# Mutations in a nanobody designed against a translation elongation factor-like protein

The target is a translation elongation factor-like protein from Candidatus Ryanbacteria, or possibly one domain of it.

Target sequence: MEEKEIGTVTHYYNRAGVAVIKLADSIHIGDLVKFKKGSGDVEQAVVSLQIDHQNIPSAQRGAEVAMKVSEHVKPGTRITRLA

Starting nanobody (VHH), numbered sequentially along the chain: QVQLVESGGGSVQAGGSLRLSCVASGDTFNIELMGWFRQAPGKEREGVAALNIGDGIIYYADSVKGRFTVSLDNAKNTVYLQMNSLKPEDTALYYCAAIVLARGSSGRYYWVRYWGQGTQVTVSA

Backbone model:
């Protein structure tokens, strides 16, 4: 199982269940990702993706994106993409 | 378990149209997203279009906006990709994908991505 680090959480909006992520690599709708938490990794798919409140199918390194997440992730949480 | 079967690929001349179909079967109740990806020779696989089942939001790659349309027939568990104004650059192996939130025997949920076998689209000048 190969993982590639793709970014870090910068904000989390608790009521919306949305994480904001600063990307170090590309991300696409449909990717499988892991949030690297100390209490155990959270694995999920990218089923929503936005920049500046606009729905986008993908984003490149350097972008800051928002996505729905299934569990709380705090700022600083690293994210990997599963191959 | 979900199985995806694509159909509708073929050869057409530039400017032509094709309609791809992807029929989902099995445990389709928990499909959260269905979409189309493509891979041309010597290139990385790219997302073409996707539909989030839960909120109805549709995503299109910039290269296909205005030319391709994704749609869903819930009664047939079928997603379609209508491809109009085809260009040689659209030549690729097209894959259907589904994102499912599955439940294991222990009761724990996990995300799974399923792929179809792919269907070839060839657009000649």
């Amino acid at each position: 199982m190969e993982e590639k680090e793709i970014g870090t959480v910068t904000h989390y909006y608790n009521r919306a269940g949305v994480a904001v992520i600063k990307l170090a690599d590309s991300i696409h709708i449909g990717d499988l990702v892991k949030f690297k938490k100390g209490s155990g990794d959270v694995e999920q798919a990218v089923v929503s993706l936005q920049i500046d409140h606009q729905n986008i199918p993908s984003a490149q390194r350097g972008a800051e994106v928002a996505m729905k997440v299934s569990e709380h992730v705090k700022p600083g949480t690293r994210i990997t993409r599963l191959a | 378990q979900v199985q995806l079967v694509e159909s509708g690929g073929g050869s057409v001349q530039a400017g032509g149209s094709l309609r791809l179909s992807c029929v989902a079967s099995g445990d389709t109740f928990n499909i959260e997203l269905m979409g189309w990806f493509r891979q041309a020779p010597g290139k990385e696989r790219e997302g073409v279009a996707a539909l989030n089942i839960g909120d109805g939001i549709i995503y299109y790659a910039d290269s296909v906006k205005g030319r391709f349309t994704v749609s869903l027939d819930n009664a047939k568990n079928t997603v379609y990709l209508q491809m109009n104004s085809l260009k040689p650059e659209d030549t690729a192996l097209y894959y259907c994908a589904a994102i499912v939130l599955a439940r294991g025997s222990s009761g724990r949920y996990y995300w799974v991505r399923y792929w179809g076998q792919g269907t070839q689209v060839t657009v000649s000048a």

Everything said here about structures and binding comes from computational prediction, not from measurement.

## 1. Asparagine 52 to glycine

Changing the nanobody's asparagine 52 to glycine gives a candidate that ranks lower than the starting design. Asn52, in the CDR2 loop, forms a hydrogen bond with the backbone of target Val47. Glycine has no side chain to supply this bond and also makes loops more flexible. Either effect could explain why the complex is no longer modelled with confidence. Asn52 stays.

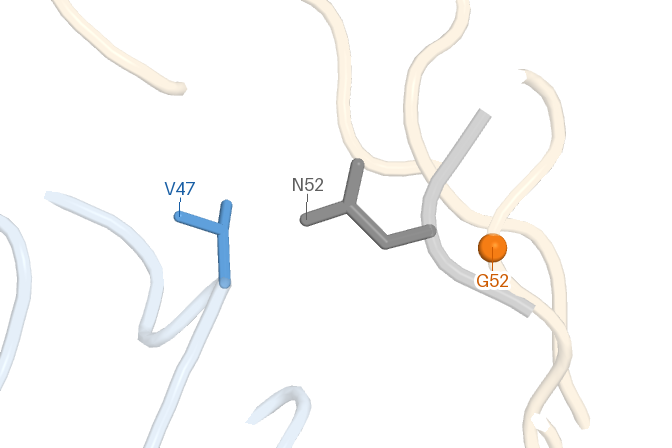
Asparagine 52 to glycine beside target Val47, with the old side chain in gray, the new residue in orange and the target in blue. Dashes in these pictures mark polar contacts in a single prediction; the description keeps to bonds found in a majority of the models.

## 2. Glutamate 32 to glutamine

With glutamate 32 mutated to glutamine in CDR1, the candidate outperforms the starting design in silico. Neither residue makes a consistent contact with the target, so the contacts do not explain the gain. The mutation removes a negative charge while preserving size, which might suit a site containing the target's acidic Asp31, Glu43 and Glu71, but this is conjecture. Gln32 is carried forward in the best design so far.

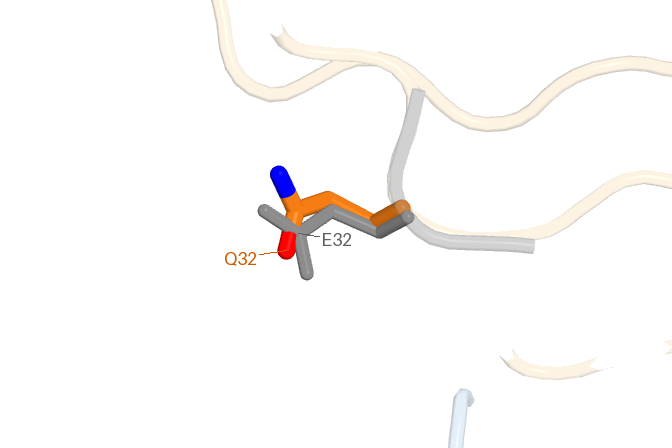
Glutamate 32 to glutamine, with no target residue near enough to be drawn.

## 3. Glycine 104 to arginine

The mutation of glycine 104 to arginine, in CDR3, leaves the candidate about level with the best design so far. The glycine has no lasting contact with the target, and the arginine finds none either. A long, charged side chain appears to be tolerated here, but without a partner it adds nothing evident. The mutation is not kept.

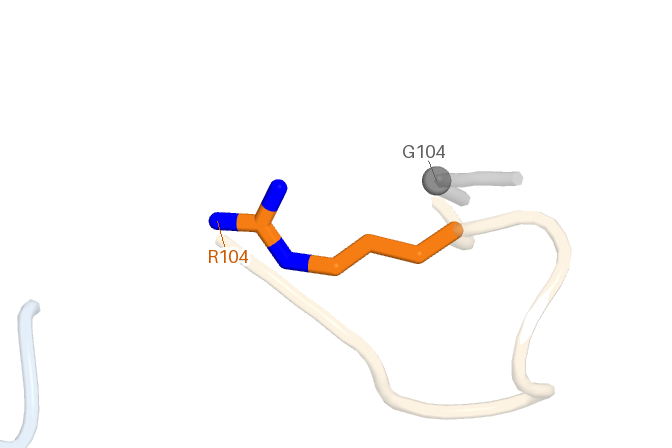
Glycine 104 to arginine, with no target residue within drawing range.

## 4. Isoleucine 57 to valine

Predicted affinity is essentially unchanged when isoleucine 57 is mutated to valine. This CDR2 residue rests against target Asn55 both before and after. Valine is one carbon smaller but shares the branch at the beta carbon, suggesting that the extra carbon of isoleucine contributes little. The design retains Ile57.

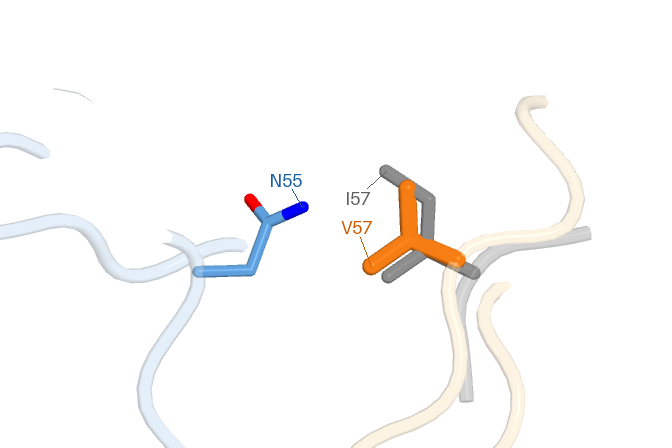
Isoleucine 57 to valine next to target Asn55.

## 5. Asparagine 52 to phenylalanine

Mutating asparagine 52 to phenylalanine puts the candidate far behind the best design so far in the prediction. The amide that bonds to the backbone of target Val47 gives way to a bulky, nonpolar ring, and no reliable binding arrangement emerges. Phenylalanine cannot replace the hydrogen bond and may also crowd the site. Since glycine fares poorly too, bulk is unlikely to be the whole explanation. Asn52 remains.

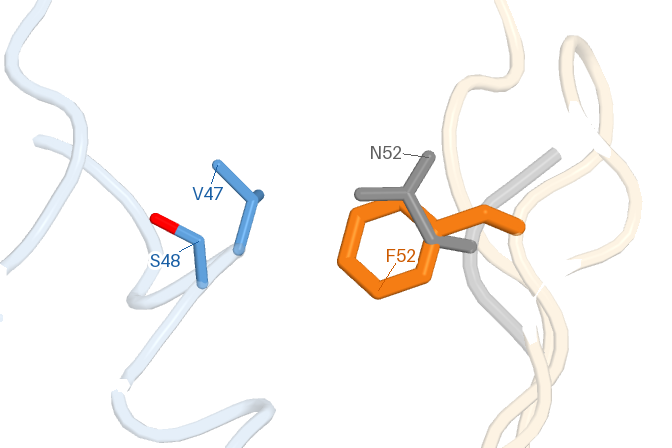
Asparagine 52 to phenylalanine near target Val47 and Ser48.

## 6. Tyrosine 59 to phenylalanine

The candidate carrying tyrosine 59 to phenylalanine ranks far lower than the best design so far. In CDR2, Tyr59 lies against target Ile29, Asn55, Ile56 and Pro57, and phenylalanine touches the same residues. The nanobody's Arg113 even gains a salt bridge to target Asp31. These contacts do not account for the drop. Because the side chains differ only by a hydroxyl, that group probably matters, and Tyr59 is retained.

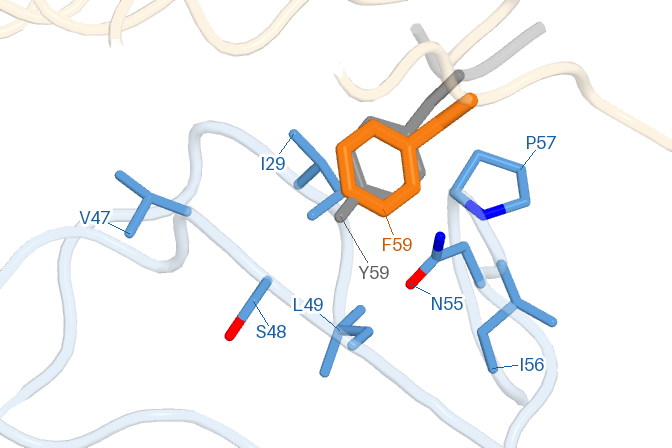
Tyrosine 59 to phenylalanine among target residues including Ile29, Asn55, Ile56 and Pro57.

## 7. Isoleucine 99 to leucine

Exchanging isoleucine 99 to leucine in CDR3 makes the candidate underperform by a wide margin in silico. Ile99 sits against target Gly30 and Ala45, and leucine reaches these as well as target Leu32. Elsewhere, the nanobody's Arg113 gains a hydrogen bond to the backbone of target Leu82, while its Ile57 loses touch with target Asn55. Leucine has the same volume but branches farther from the backbone, and may shift how the whole nanobody sits. The added contacts bring no net benefit, and Ile99 stays.

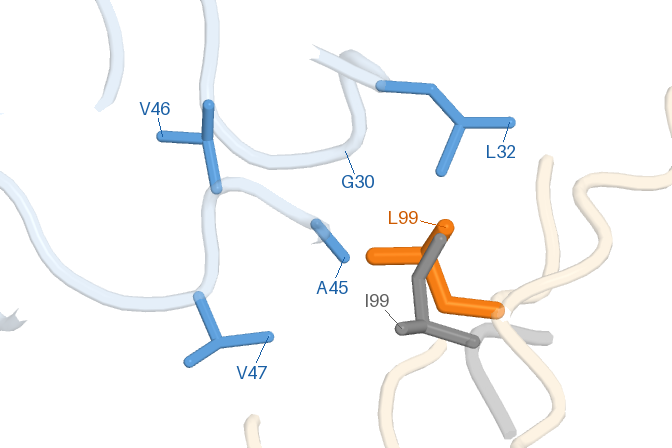
Isoleucine 99 to leucine near target Gly30, Leu32 and Ala45.

## 8. Isoleucine 57 to leucine

Predicted affinity is much lower after mutating isoleucine 57 to leucine. Where isoleucine rests against target Asn55, leucine only grazes it. New contacts appear in the framework, between nanobody Phe37 and target Gly30 and in a salt bridge from nanobody Glu44 to target Lys4, but they do not compensate. As valine is tolerated, position 57 seems to favor beta branching rather than hydrophobicity alone. The mutation is dropped.

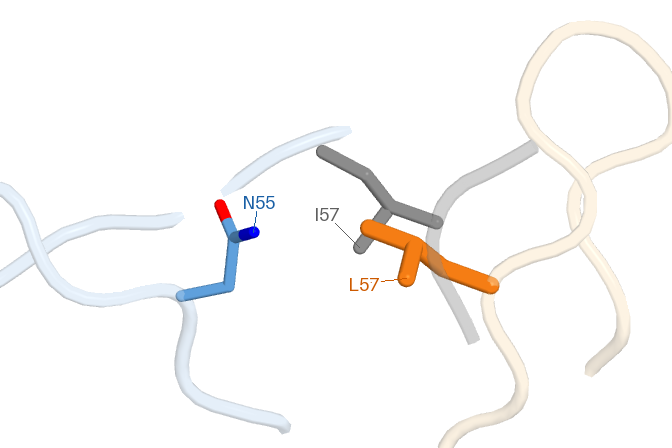
Isoleucine 57 to leucine beside target Asn55.

## 9. Tryptophan 111 to serine

With tryptophan 111 changed to serine in CDR3, the candidate comes out ahead of the best design so far in the prediction. The tryptophan covers target Gln44, Ala45 and Val47. Serine gives up Val47 but stays against Gln44 and Ala45, and adds a hydrogen bond to the Ala45 backbone.

Nearby, the nanobody's Arg108 gains hydrogen bonds to the backbone of target Gly40 and Asp41, along with a salt bridge to target Glu71. A plausible reading is that removing the large ring lets CDR3 settle along the target, trading some nonpolar contact for well-placed polar bonds. Ser111 joins Gln32 in the best design so far.

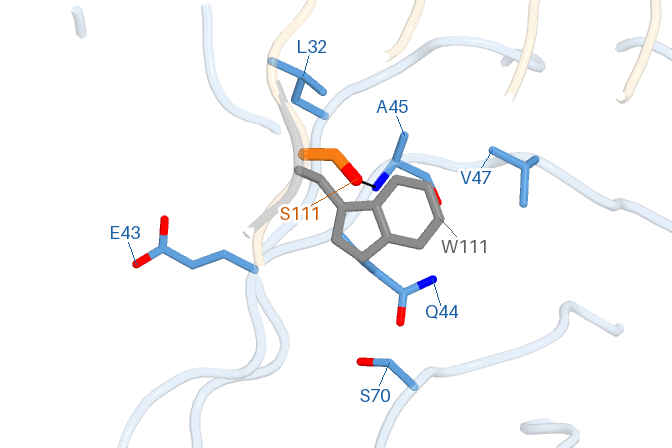
Tryptophan 111 to serine near target Gln44, Ala45 and Val47.

## 10. Tyrosine 110 to arginine

Mutating tyrosine 110 to arginine neither raises nor lowers the ranking appreciably. This CDR3 residue only brushes target Glu43 in either form. Although arginine could pair with glutamate, no salt bridge forms, suggesting that the position does not present the charge at a useful distance or angle. Tyr110 is kept.

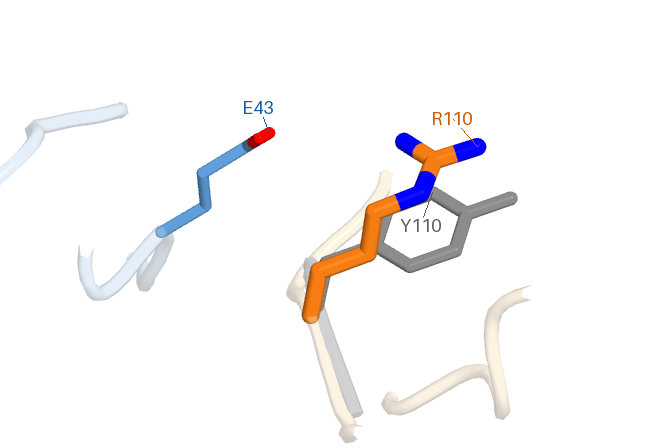
Tyrosine 110 to arginine next to target Glu43.

## 11. Tyrosine 59 to phenylalanine

Introduced into the design containing Ser111, tyrosine 59 to phenylalanine again underperforms heavily in silico. The ring still meets target Ile29, Ile56 and Pro57, but this time it loses Asn55. That loss cannot be the general explanation, since candidate 6 keeps the contact and also falls far behind. The missing hydroxyl is the common factor, and Tyr59 stays.

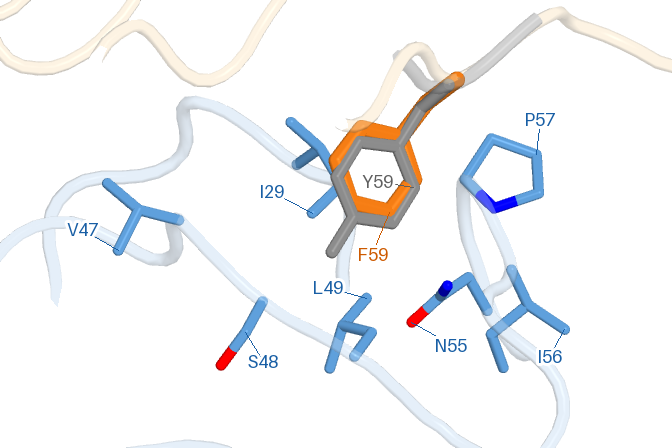
Tyrosine 59 to phenylalanine, shown with target Ile29, Asn55, Ile56, Pro57 and their neighbors.

## 12. Tyrosine 59 to leucine

The mutation of tyrosine 59 to leucine ranks far below the best design so far. Leucine maintains contact with target Asn55, Ile56 and Pro57 but no longer reaches Ile29. The nanobody's Gln32 now touches target Val47, and its Arg113 bonds to the backbone of target Ala83, without rescuing the candidate. Lacking both the flat ring and the hydroxyl, a shorter hydrophobic side chain appears to be a poor substitute. It is not adopted.

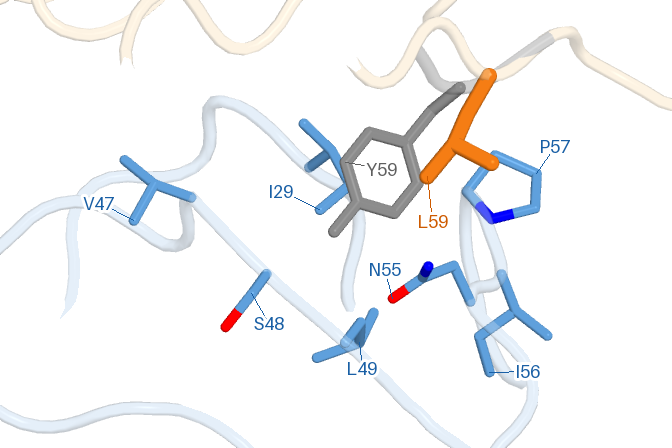
Tyrosine 59 to leucine amid target residues including Ile29, Asn55, Ile56 and Pro57.

## 13. Isoleucine 57 to valine

Isoleucine 57 to valine, now made alongside Ser111, performs about as well in silico as the best design so far. Valine preserves the contact with target Asn55, as it does in candidate 4. The agreement supports the idea that either beta-branched hydrophobic residue fits here. With no clear gain, Ile57 remains.

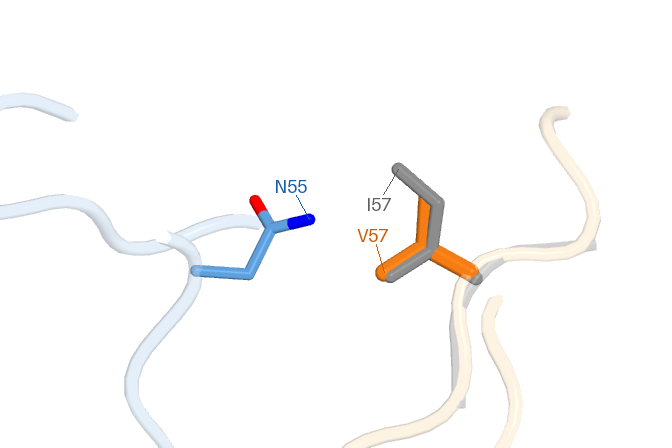
Isoleucine 57 to valine against target Asn55.

## 14. Asparagine 52 to aspartate

Changing asparagine 52 to aspartate leaves the candidate far behind in the prediction. Asparagine bonds to the backbone of target Val47, whereas with aspartate the placement of the nanobody becomes uncertain. The side chains are nearly identical in shape, but aspartate is negatively charged and ordinarily cannot donate a hydrogen bond. Together with the glycine and phenylalanine results, this suggests that the site needs the amide as a donor. Asn52 is retained.

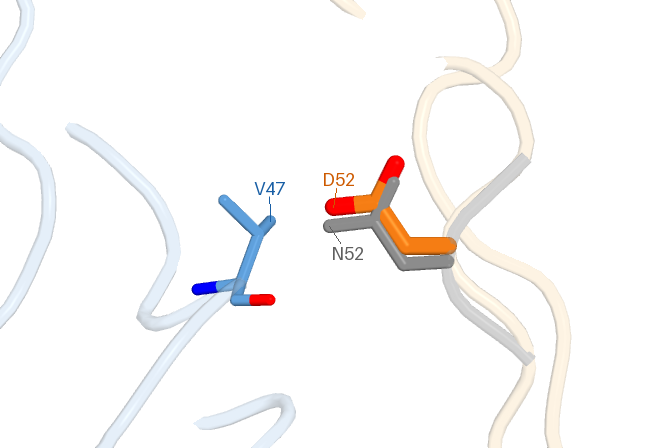
Asparagine 52 to aspartate beside target Val47.

## 15. Glycine 104 to arginine

In the design containing Ser111, glycine 104 to arginine gives a higher predicted affinity than the best design so far. The glycine has no persistent contact, while the arginine now forms a salt bridge with target Glu43.

The same mutation has no clear effect in candidate 3, whose sequence differs from this one only in having Trp111. Serine at 111 therefore probably positions CDR3 so that the arginine can reach its partner, showing how one mutation can depend on another. Arg104 is carried forward with Gln32 and Ser111.

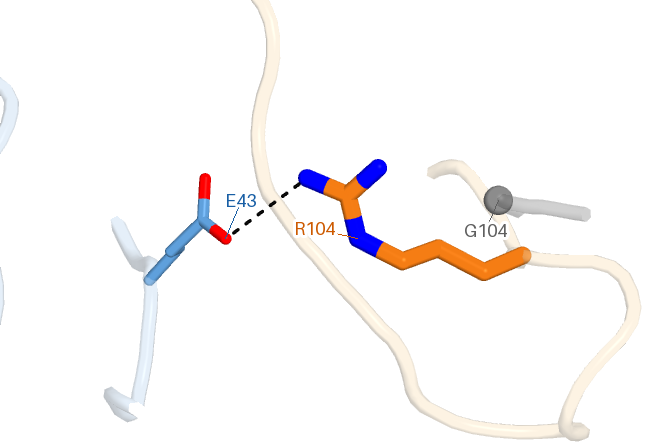
Glycine 104 to arginine near target Glu43.

## 16. Tyrosine 59 to histidine

A candidate with tyrosine 59 mutated to histidine ranks much lower than the best design so far. Histidine touches target Ile29 and Pro57 but loses Asn55 and Ile56. It is aromatic and polar, yet its smaller ring cannot put a polar group where tyrosine holds its hydroxyl. Taken with phenylalanine and leucine, this implies that the patch favors the full length and chemistry of Tyr59, which stays.

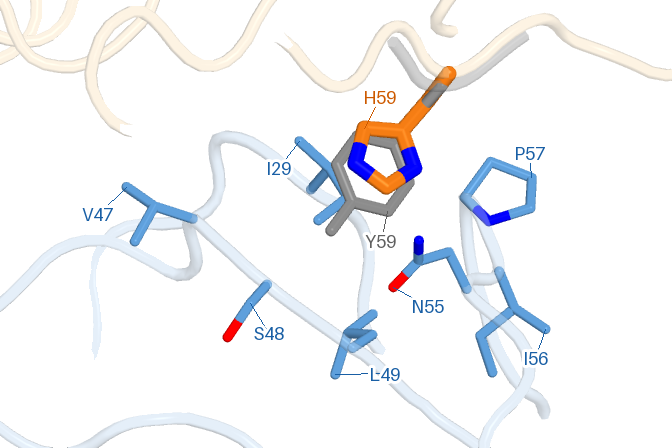
Tyrosine 59 to histidine with surrounding target residues, including Ile29, Asn55, Ile56 and Pro57.

## 17. Arginine 113 to isoleucine

Predicted affinity falls when arginine 113, in CDR3, is mutated to isoleucine. Arg113 forms a hydrogen bond with the backbone of target Gly30 and leans on target Leu32. Isoleucine keeps only the nonpolar contact with Leu32. The nanobody's Tyr59 gains a hydrogen bond to the backbone of target Leu49, and its Ile99 meets target Val47, but these apparently do not offset losing the Gly30 bond and the positive charge. Arg113 is kept.

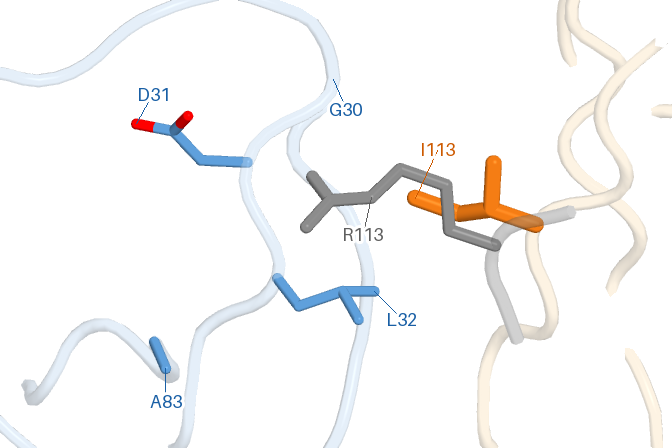
Arginine 113 to isoleucine near target Gly30, Asp31, Leu32 and Ala83.

## 18. Arginine 113 to glutamate

Mutating arginine 113 to glutamate causes the candidate to underperform severely in silico. In place of the arginine's contacts with target Gly30 and Leu32, the prediction offers no dependable arrangement of the complex. Glutamate cannot donate a hydrogen bond, and it brings a negative charge near target Asp31. Repulsion may explain why the loss is large here and more moderate with neutral isoleucine. The mutation is not carried forward.

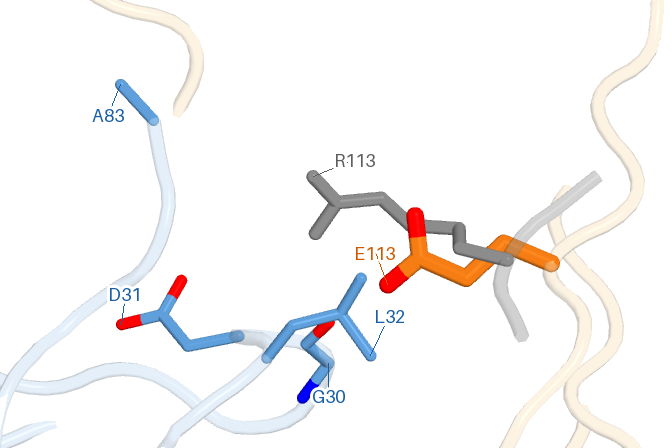
Arginine 113 to glutamate beside target Gly30, Asp31, Leu32 and Ala83.

## The resulting design

The best design overall is candidate 15, which combines glutamate 32 to glutamine, glycine 104 to arginine and tryptophan 111 to serine. It ranks far higher than the starting design, and its interface is predicted with confidence.

Final sequence: QVQLVESGGGSVQAGGSLRLSCVASGDTFNIQLMGWFRQAPGKEREGVAALNIGDGIIYYADSVKGRFTVSLDNAKNTVYLQMNSLKPEDTALYYCAAIVLARRSSGRYYSVRYWGQGTQVTVSA

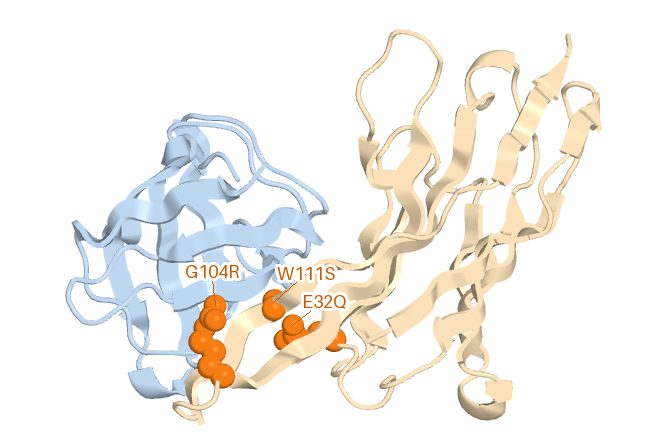
The final complex, with the target in pale blue, the nanobody in pale orange and the side chains that differ from the start as orange spheres.

## What the predictions favor against this target

The predictions favor a binder that forms hydrogen bonds with the target's backbone and fits closely around those bonds. In CDR2, this means the amide of Asn52 at target Val47, a beta-branched isoleucine or valine at position 57 against target Asn55, and Tyr59 across target Ile29, Asn55, Ile56 and Pro57. In CDR1, Leu33 also rests on target Val47, although it is not varied, and glutamine is preferred to glutamate at position 32 for reasons the contacts leave open.

In CDR3, the predictions favor Ile99 against target Ala45 and the small, polar Ser111 bonded to that residue's backbone. Arginines supply much of the remaining interface. Arg113 engages target Gly30 and Leu32, and Arg104 pairs with target Glu43 when Ser111 is present. Arg108, itself untested, reaches target Gly40, Asp41 and Glu71, despite lying near the like charge of target Lys37. Position 110, beside target Glu43, accepts tyrosine or arginine.

The changes to avoid, according to the predictions, are removing the amide at 52, replacing the tyrosine at 59, placing leucine at 57 or 99, restoring the bulky tryptophan at 111, and giving up the arginine at 113, especially for an acidic residue. Seemingly conservative swaps can be costly against this target, and an added positive charge appears to help only where it reaches a partner.